Engineer: The target is bacterial rubrerythrin, with this sequence: MTAEQKEQLIKSQQGELNAVLIYQRLARITKHEKGEEVFSEIAADEGKHATILKSYTNEVLKPDGKKAKVVGFLYKLLGHNFVMGLLEKGELKSIDNYEPLKNDFPKIQQIIDDELRHAAMAKSLLR
The starting minibinder is: MKGLSDEEKKEYIKKLAKKYYEFLMGDGGGELTDDDEEFIDKFEKALLKAIEDLKKVESILEDLKDEDDRELLQIFLDLIN

Modelled complex:
Amino acid sequence: MTAEQKEQLIKSQQGELNAVLIYQRLARITKHEKGEEVFSEIAADEGKHATILKSYTNEVLKPDGKKAKVVGFLYKLLGHNFVMGLLEKGELKSIDNYEPLKNDFPKIQQIIDDELRHAAMAKSLLR
Amino acid sequence: MKGLSDEEKKEYIKKLAKKYYEFLMGDGGGELTDDDEEFIDKFEKALLKAIEDLKKVESILEDLKDEDDRELLQIFLDLIN
């Protein structure tokens, strides 16, 4: 593992922990019929991804709630459909960050597969 | 946004949309793509519409009384006025 790879893996681990808080907050505030179930499932998956990344980094990180506060605010202010588009884009950009790492860190393929599924789930919740 | 032209208000809201977008998507030090700029344009338009809607829809204001939302809402309301 290079220093650059470890730094990127730690960054991704932090992002996954923060994403758990984002989706947990959305599950609490959503009024969408299927939103609570979908957001809760994605939150659990992001926690699993953080555990996978921790197996490579061996770092203990604390979740940061700032993004969850902003996303929750935007959900209430701008509405469900806008934030679903925002989440889809975020999941797809995450894949771009993981692709360079997957050959050296094989468990990352599971994360990529989940991120693609999460992007599709966000798109499927559009009215 | 008192004393600003319509163009100045749009420019300011565009900068705000860009700031939130970059914060949410994580800054890897890379440049924004055309897809990023397209979404930021949509974000700007959504914020401009929200400004108009806040004057018409009490239910949005009731939902935004949460302690976590209050700071962000106050910043947004200060920008409107």
């Amino acid at each position: 593992m290079t220093a650059e790879q470890k730094e990127q893996l730690i960054k991704s681990q932090q992002g996954e922990l923060n994403a758990v808080l984002i989706y947990q907050r959305l599950a609490r505030i959503t009024k969408h019929e299927k939103g609570e179930e979908v957001f809760s499932e994605i939150a659990a998956d992001e926690g699993k991804h953080a555990t996978i990344l921790k197996s490579y980094t061996n770092e203990v990180l604390k979740p940061d709630g700032k993004k969850a506060k902003v996303v929750g605010f935007l959900y209430k202010l701008l509405g469900h459909n806008f934030v679903m588009g925002l989440l889809e884009k975020g999941e797809l950009k995450s894949i771009d960050n993981y692709e360079p790492l997957k050959n050296d860190f094989p468990k990352i393929q599971q994360i990529i597969d989940d991120e693609l599924r999460h992007a599709a789930m966000a798109k499927s919740l559009l009215r | 946004m008192k004393g600003l032209s319509d163009e100045e208000k749009k420019e300011y809201i565009k900068k705000l949309a860009k700031k939130y977008y970059e914060f949410l998507m994580g800054d890897g030090g890379g440049e924004l793509t055309d897809d990023d700029e397209e979404f930021i344009d949509k974000f700007e338009k959504a914020l401009l519409k929200a400004i108009e809607d806040l004057k018409k829809v009490e239910s949005i204001l009731e939902d935004l009384k949460d302690e976590d939302d209050r700071e962000l809402l106050q910043i947004f309301l200060d920008l409107i006025n």

Analyst: Every structure here, and every gain, loss or tie, is a computational estimate rather than a measurement.

Engineer: Binder Phe39 rests against target Phe82, Gly85, Leu86 and Lys89, and binder Lys42 grazes that Phe82. Does Phe39 to Val with Lys42 to Asp strengthen, weaken or preserve binding?

Analyst: Weakens, by this estimate. The mutant has no reliable placement on the target, so its contacts are unknown. Valine may be too short to cover the patch under the ring, though either substitution could contribute. The starting design remains the baseline.

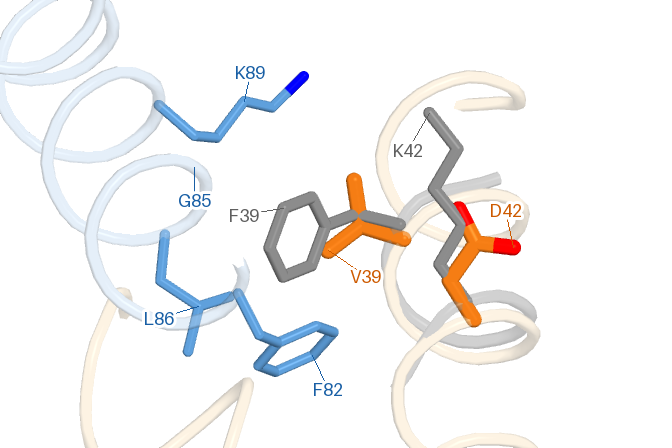
Binder Phe39 to Val and Lys42 to Asp beside target Phe82, Gly85, Leu86 and Lys89, with old side chains gray, new ones orange and target residues blue. The close-ups each come from a single predicted structure, whose polar contacts are dashed; a bond that most other predictions lack is treated as absent in the text.

Engineer: Binder Gly26, in a loop, brushes target Lys67, and binder Ala46, in helix 2, meets target Leu78 and Phe82. Is Gly26 to Thr with Ala46 to Pro bad news?

Analyst: Yes, predicted binding suffers badly, and no trustworthy arrangement emerges. Proline lacks the backbone hydrogen that a helix uses for bonding, so it may distort helix 2. Threonine could also restrict the loop.

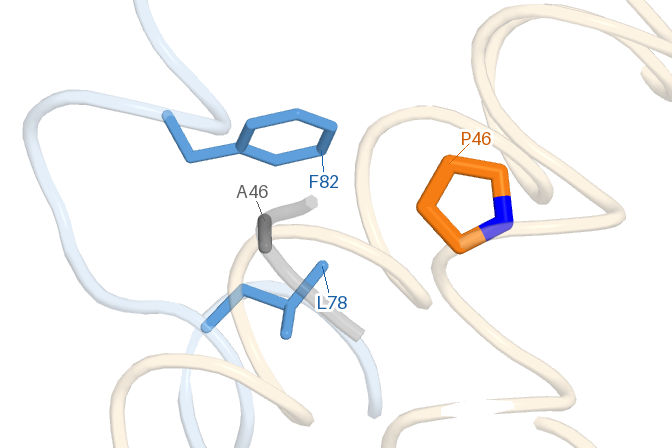
Binder Ala46 to Pro, overlaid on the earlier design's pose, with target Leu78 and Phe82.

Engineer: Binder Ala50 touches target Leu77, and the binder's loop residue Leu64 lies against target Phe73 and Lys76. Is binding preserved with Ala50 to Lys and Leu64 to Phe?

Analyst: Preserved and improved, in the prediction, so this mutant becomes the baseline. Both positions keep their partners, while Lys50 adds target Leu78 and Phe64 adds target Leu77. Binder Asp68 moves its salt bridge from target Arg25 to Lys69. The larger side chains probably bury more nonpolar surface, but their contributions can't be separated.

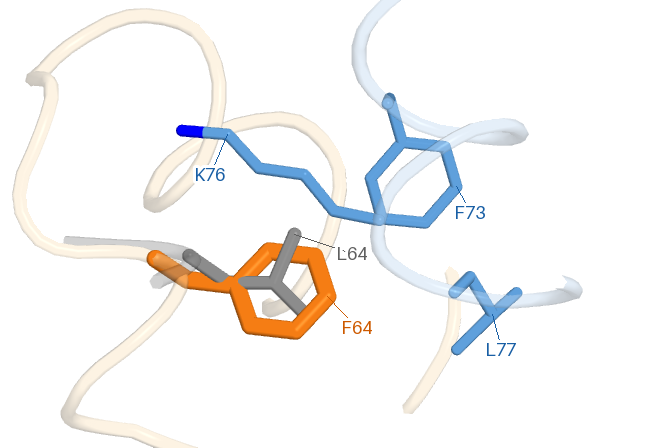
Binder Leu64 to Phe with target Phe73, Lys76 and Leu77.

Engineer: In binder helix 2, Asp35 skims target Lys89, and Phe43 nestles among target Leu74, Leu78 and Phe82. I'd like to know whether Asp35 to Tyr with Phe43 to Tyr is bad news.

Analyst: Yes, very bad news for predicted binding. The binder's position becomes uncertain. One plausible cause is that Tyr43 brings a hydroxyl into an oily patch with no hydrogen-bond partner.

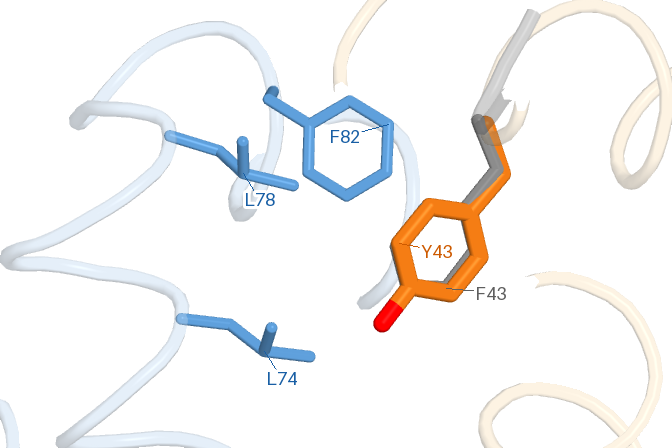
Binder Phe43 to Tyr with target Leu74, Leu78 and Phe82.

Engineer: Binder Tyr21, in helix 1, leans on target Lys89, as does binder Phe39. Would binding be better or worse after Tyr21 to Ile and Phe39 to Tyr?

Analyst: Worse, as modelled. Ile21 only grazes target Leu86. Tyr39 keeps the old ring's contacts and hydrogen-bonds to the backbone of target Phe82 and Leu86, while binder Leu24 loses target Val71. The new bonds may not repay the lost packing and the cost of taking a hydroxyl out of water.

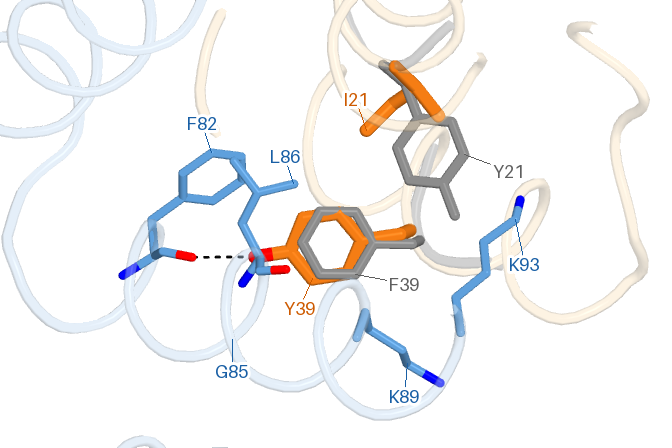
Binder Phe39 to Tyr and Tyr21 to Ile with target Phe82, Gly85, Leu86 and Lys89.

Engineer: Binder Leu24 sits against target Lys67, Val70 and Val71, with a backbone hydrogen bond to that lysine. Binder Ala46 faces target Leu78 and Phe82. Will the target be held less tightly after Leu24 to Glu and Ala46 to Thr?

Analyst: Yes, far less tightly by prediction, with no dependable pose. Burying a charge against valines is probably costly, and branched threonine may suit the helix poorly.

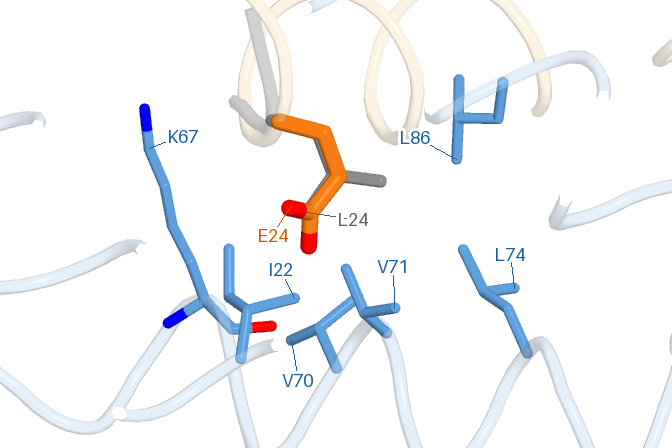
Binder Leu24 to Glu with target Lys67, Val70, Val71 and Leu86.

Engineer: In binder helix 1, Lys15 has no steady partner, while Phe23 covers target Lys66, Lys67 and Val70. What is your estimate for Lys15 to Glu with Phe23 to Glu?

Analyst: Binding weakens greatly, by this estimate. Glu15 stays unengaged, and Glu23 trades the ring's packing for a salt bridge to target Lys66. This suggests that the carbon stems of those lysines offer more than their charges do.

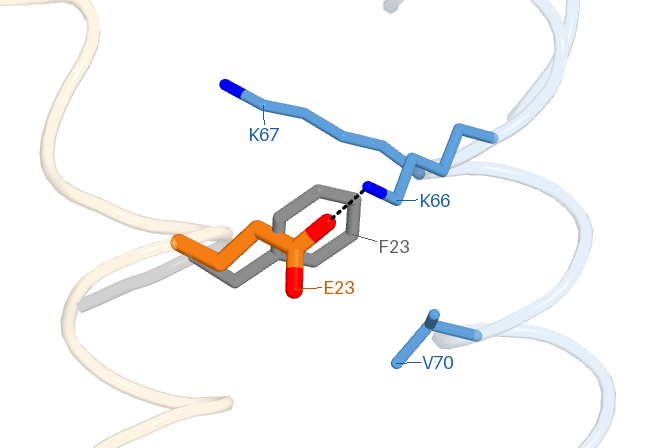
Binder Phe23 to Glu with target Lys66, Lys67 and Val70.

Engineer: Binder Met25 stretches across target Leu86, Lys89, Gly90 and Lys93. Is Met25 to Gln bad news alongside Phe23 to Arg, which replaces that same lysine-covering ring?

Analyst: Yes, computed binding suffers heavily. Arg23 hardly reaches target Lys66 and Lys67. Gln25 hydrogen-bonds to the backbone of target Leu86 but packs only against target Lys93. Lost nonpolar coverage is a likely cause, perhaps with repulsion between the arginine and the lysines.

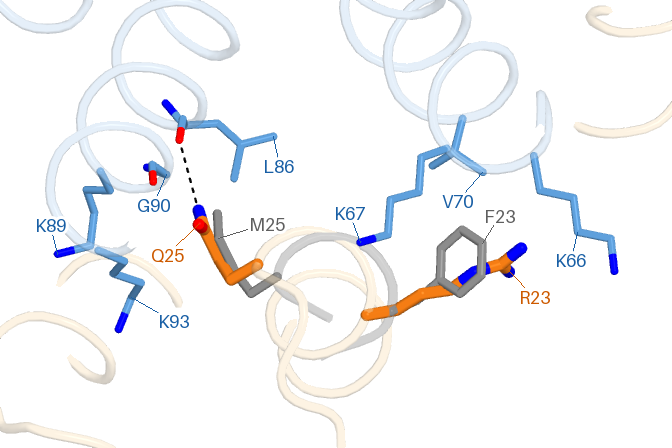
Binder Met25 to Gln and Phe23 to Arg with target Lys66, Lys67, Leu86 and Lys93.

Engineer: Binder Phe39 covers the patch around target Leu86, binder Asp63 has a backbone hydrogen bond to target Lys76, and binder Leu72 meets target Lys69 and Phe73. Does binding survive Phe39 to Asn, Asp63 to Tyr and Leu72 to Ile?

Analyst: It's predicted to be reduced. Asn39 merely brushes target Lys89, Tyr63 has no stable contact, and Ile72 keeps leucine's partners. I suspect the missing ring at 39, though it isn't isolated.

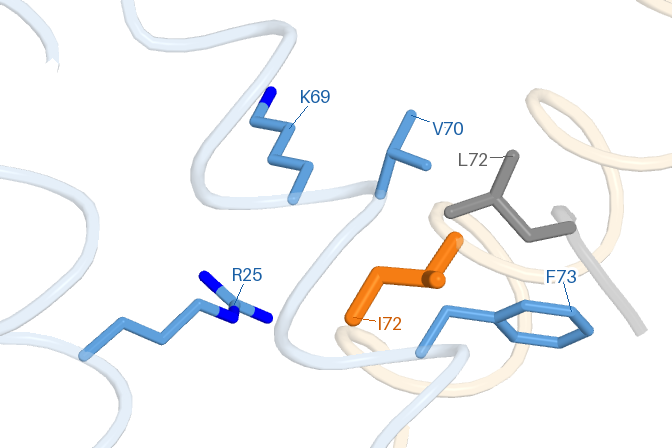
Binder Leu72 to Ile with target Arg25, Lys69, Val70 and Phe73.

Engineer: Take binder Asp63, bonded to target Lys76, and binder Leu72, on target Lys69 and Phe73. Can you say whether Asp63 to Glu with Leu72 to Met is bad news?

Analyst: Neither good nor bad, as computed, so the baseline stands. Glu63 keeps the backbone bond and adds a salt bridge to target Lys31. Met72 exchanges target Lys69 for Val70. Water competes for surface charges, which may explain why the bridge brings no clear gain.

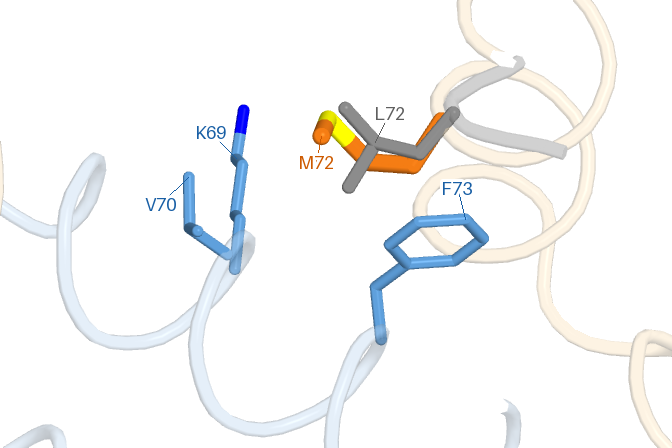
Binder Leu72 to Met with target Lys69, Val70 and Phe73.

Engineer: Binder Leu47 touches target Leu78. Would binding be better or worse with Leu47 to Met plus Leu72 to Met, at that helix 4 site by target Phe73?

Analyst: Neither, it's expected to be similar, and the mutant isn't kept. Met47 retains target Leu78, Met72 spans target Lys69, Val70 and Phe73, and binder Glu71 gains a salt bridge to that lysine. Flexible, nonpolar methionine seems a fair stand-in for either leucine.

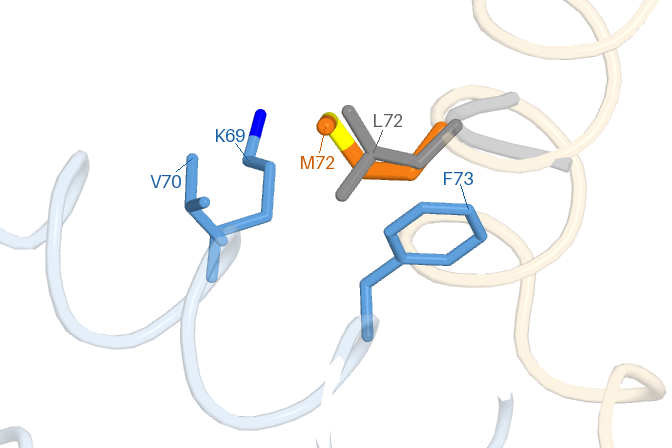
Binder Leu72 to Met beside target Lys69, Val70 and Phe73.

Engineer: Binder Phe23 and Leu24 both press on target Lys67 and Val70, and binder Gly26 skims that lysine. Will the target be bound less tightly after Phe23 to Ile, Leu24 to Val and Gly26 to Asp?

Analyst: Yes, much less tightly in the model. Ile23 keeps the ring's partners, and Asp26 stays marginal. Val24 touches target Val71 and Leu86 but loses target Val70 and Lys67, including the backbone bond. Shape seems to matter as well as greasiness, since isoleucine and valine branch near the backbone and reach less far.

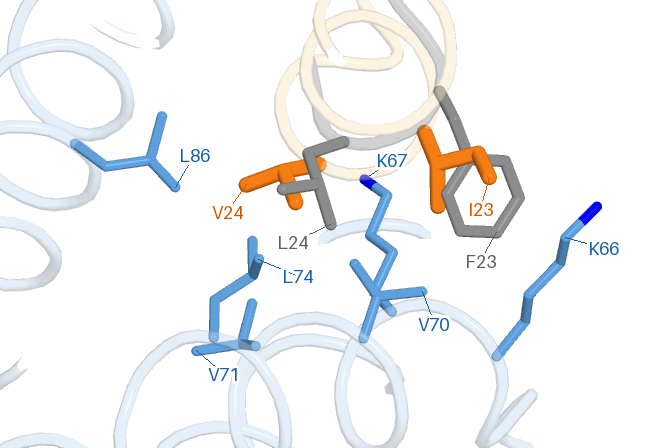
Binder Leu24 to Val and Phe23 to Ile with target Lys66, Lys67, Val70, Val71 and Leu86.

Engineer: Binder Leu24 holds target Lys67, Val70 and Val71, and binder Ala46 abuts target Leu78 and Phe82. Does Leu24 to Thr with Ala46 to Leu strengthen, weaken or preserve binding?

Analyst: Weakens, by this estimate. Thr24 keeps the valines but loses the lysine, and Leu46, although larger, retains only target Phe82. Position 24 may need leucine's reach, while 46 may have little spare room.

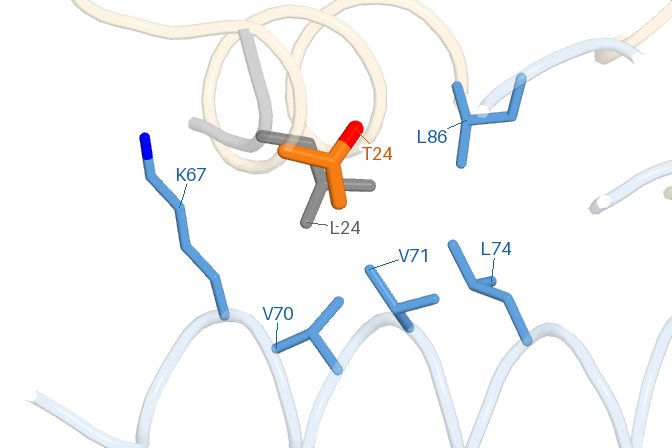
Binder Leu24 to Thr with target Lys67, Val70 and Val71.

Engineer: Binder Lys42 grazes target Phe82, binder Lys50 lies over target Leu77 and Leu78, and binder Leu72 meets target Lys69 and Phe73. Are Lys42 to Ser, Lys50 to Ala and Leu72 to Met bad news?

Analyst: No, good news: predicted binding rises sharply, and this is the new baseline. Ser42 remains peripheral, the restored Ala50 touches only target Leu77, and Met72 adds target Val70. Binder Asp68 regains its salt bridge to target Arg25. Removing lysines may ease repulsion from this lysine-rich target face. Earlier Met72 mutants are neutral, and no single substitution can take the credit.

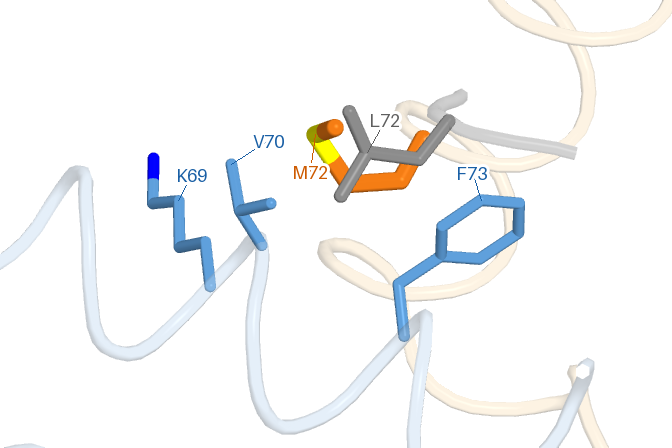
Binder Leu72 to Met near target Lys69, Val70 and Phe73.

Engineer: Binder Phe64 contacts target Phe73, Lys76 and Leu77, and binder Leu73 also meets target Phe73. Is binding preserved with Phe64 to Trp and Leu73 to Val?

Analyst: No, the prediction has it reduced. Trp64 reaches no new partner, Val73 nearly loses the target ring, and binder Asp63 loses its backbone bond to target Lys76. Tryptophan may crowd the loop while valine leaves a gap.

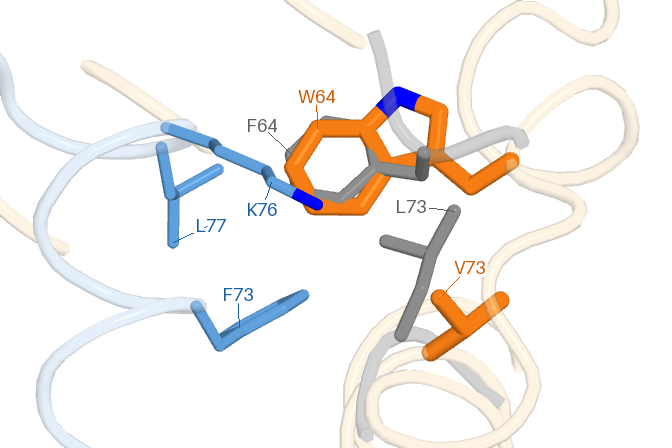
Binder Phe64 to Trp and Leu73 to Val with target Phe73, Lys76 and Leu77.

Engineer: Binder Phe43 spans target Leu74, Leu78 and Phe82, and binder Leu47 shares that Leu78. I'd like to know whether Phe43 to Leu with Leu47 to Ser is bad news.

Analyst: Yes, the computed loss is large. Leu43 keeps only target Phe82, and Ser47 scarcely reaches target Leu78. Shrinking both probably uncovers the hydrophobic center of the site, and new salt bridges elsewhere don't compensate.

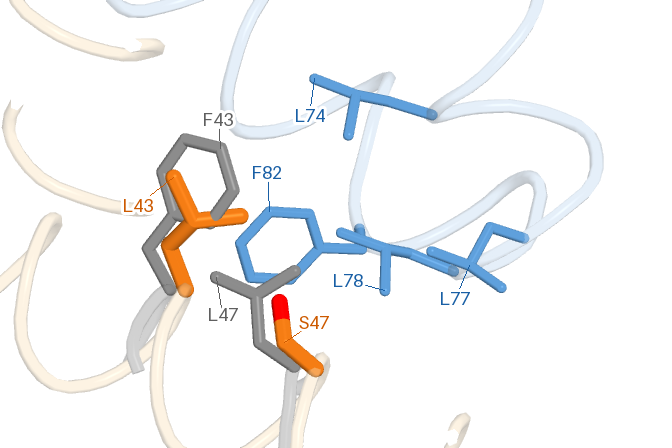
Binder Phe43 to Leu and Leu47 to Ser with target Leu74, Leu77, Leu78 and Phe82.

Engineer: In binder helix 2, Asp36 forms a salt bridge with target Lys93, while Lys56 has no lasting contact. Would binding be better or worse after Asp36 to Glu and Lys56 to Asn?

Analyst: Better, as predicted, and both enter the baseline. Glu36 keeps the bridge, Asn56 stays unengaged, and binder Tyr21 loses target Lys89, so the contacts don't explain the gain. Glutamate's longer reach or the reduced positive charge might help.

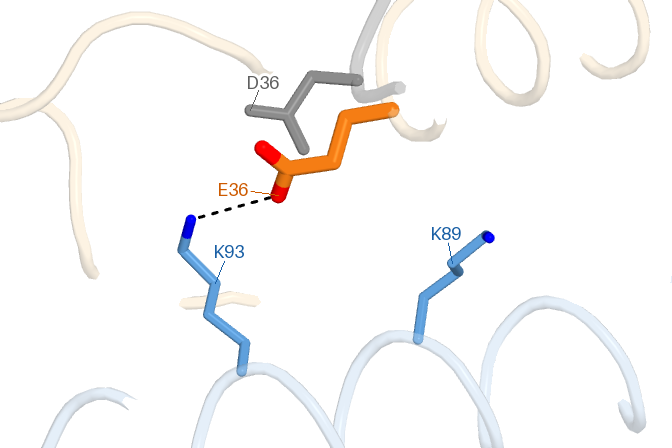
Binder Asp36 to Glu with target Lys89 and Lys93.

Engineer: Binder Tyr20 rests on target Val70, and binder Asp63 has its backbone bond to target Lys76. Will the target be held less tightly after Tyr20 to Phe and Asp63 to Leu?

Analyst: No, about equally tightly in the model, so the baseline is unchanged. Both contacts persist. The hydroxyl at 20 appears dispensable, and a backbone bond need not depend on the side chain.

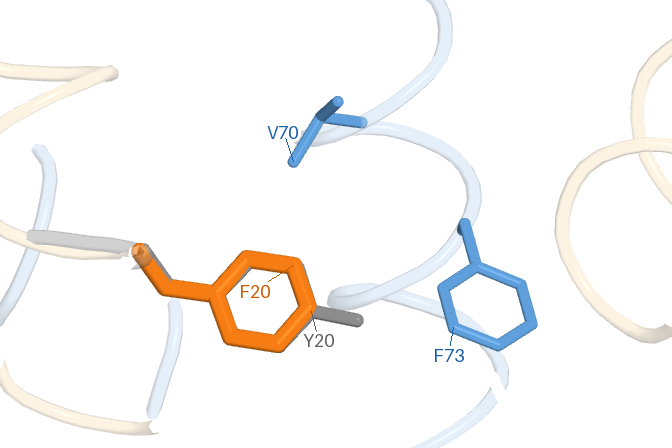
Binder Tyr20 to Phe with target Val70 and Phe73.

Engineer: Binder Phe43 sits among target Leu74, Leu78 and Phe82, whereas binder Asp53 and Lys65 lack steady partners. What is your estimate for Phe43 to Leu, Asp53 to Asn and Lys65 to Asp?

Analyst: Binding weakens, by this estimate. Asp65 gains a salt bridge to target Lys76 and Asn53 stays free, but Leu43 again holds only target Phe82. Binder Leu47 also loses target Leu78. The repeated pattern suggests that leucine cannot span this patch as the ring does.

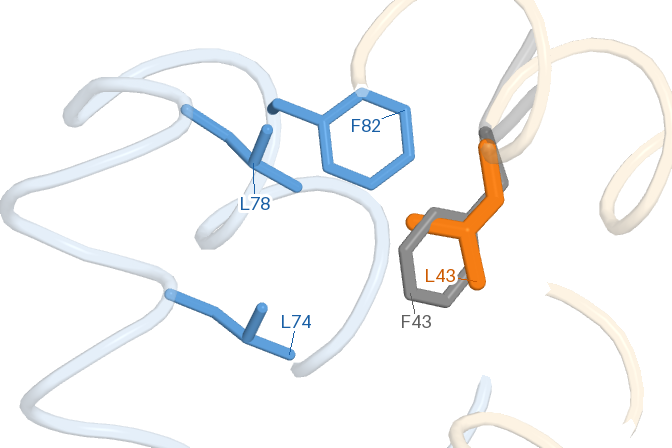
Binder Phe43 to Leu with target Leu74, Leu78 and Phe82.

Engineer: Which design comes out best overall?

Analyst: The one carrying Asp36 to Glu, Lys42 to Ser, Lys56 to Asn, Leu64 to Phe and Leu72 to Met. It is predicted to bind far better than the start, with a confidently modelled interface.
Its sequence is: MKGLSDEEKKEYIKKLAKKYYEFLMGDGGGELTDDEEEFIDSFEKALLKAIEDLKNVESILEDFKDEDDREMLQIFLDLIN

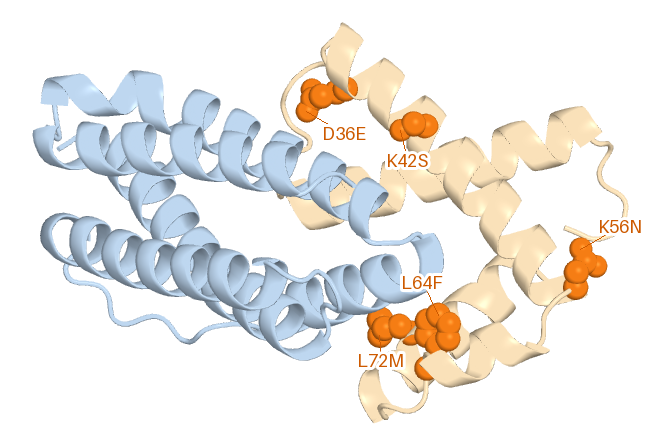
The whole final complex, with the target pale blue, the binder pale orange and side chains that differ from the start as orange spheres.

Engineer: What does this target want from a binder?

Analyst: The predictions favor closely fitted nonpolar side chains, though substitutions come in groups, so individual preferences are inferred. In binder helix 1, Phe23, Leu24 and Met25 cover target Val70, Val71, Leu86 and nearby lysine stems. In helix 2, phenylalanines at 39 and 43, a small Ala46, and leucine or methionine at 47 cover the patch around target Leu78 and Phe82. Binder Phe64, Met72, Leu73 and Phe76 surround target Phe73.

At the rim, they favor acidic residues, with binder Glu36 facing target Lys93 and binder Asp66, Asp68 and Asp69 around target Arg25, and possibly fewer lysines on helix 2. Binder positions 20 and 63 tolerate some change. The predictions disfavor proline in helix 2, hydroxyls on the central rings, shorter or polar replacements for the nonpolar anchors, and giving up packing for a salt bridge or hydrogen bond.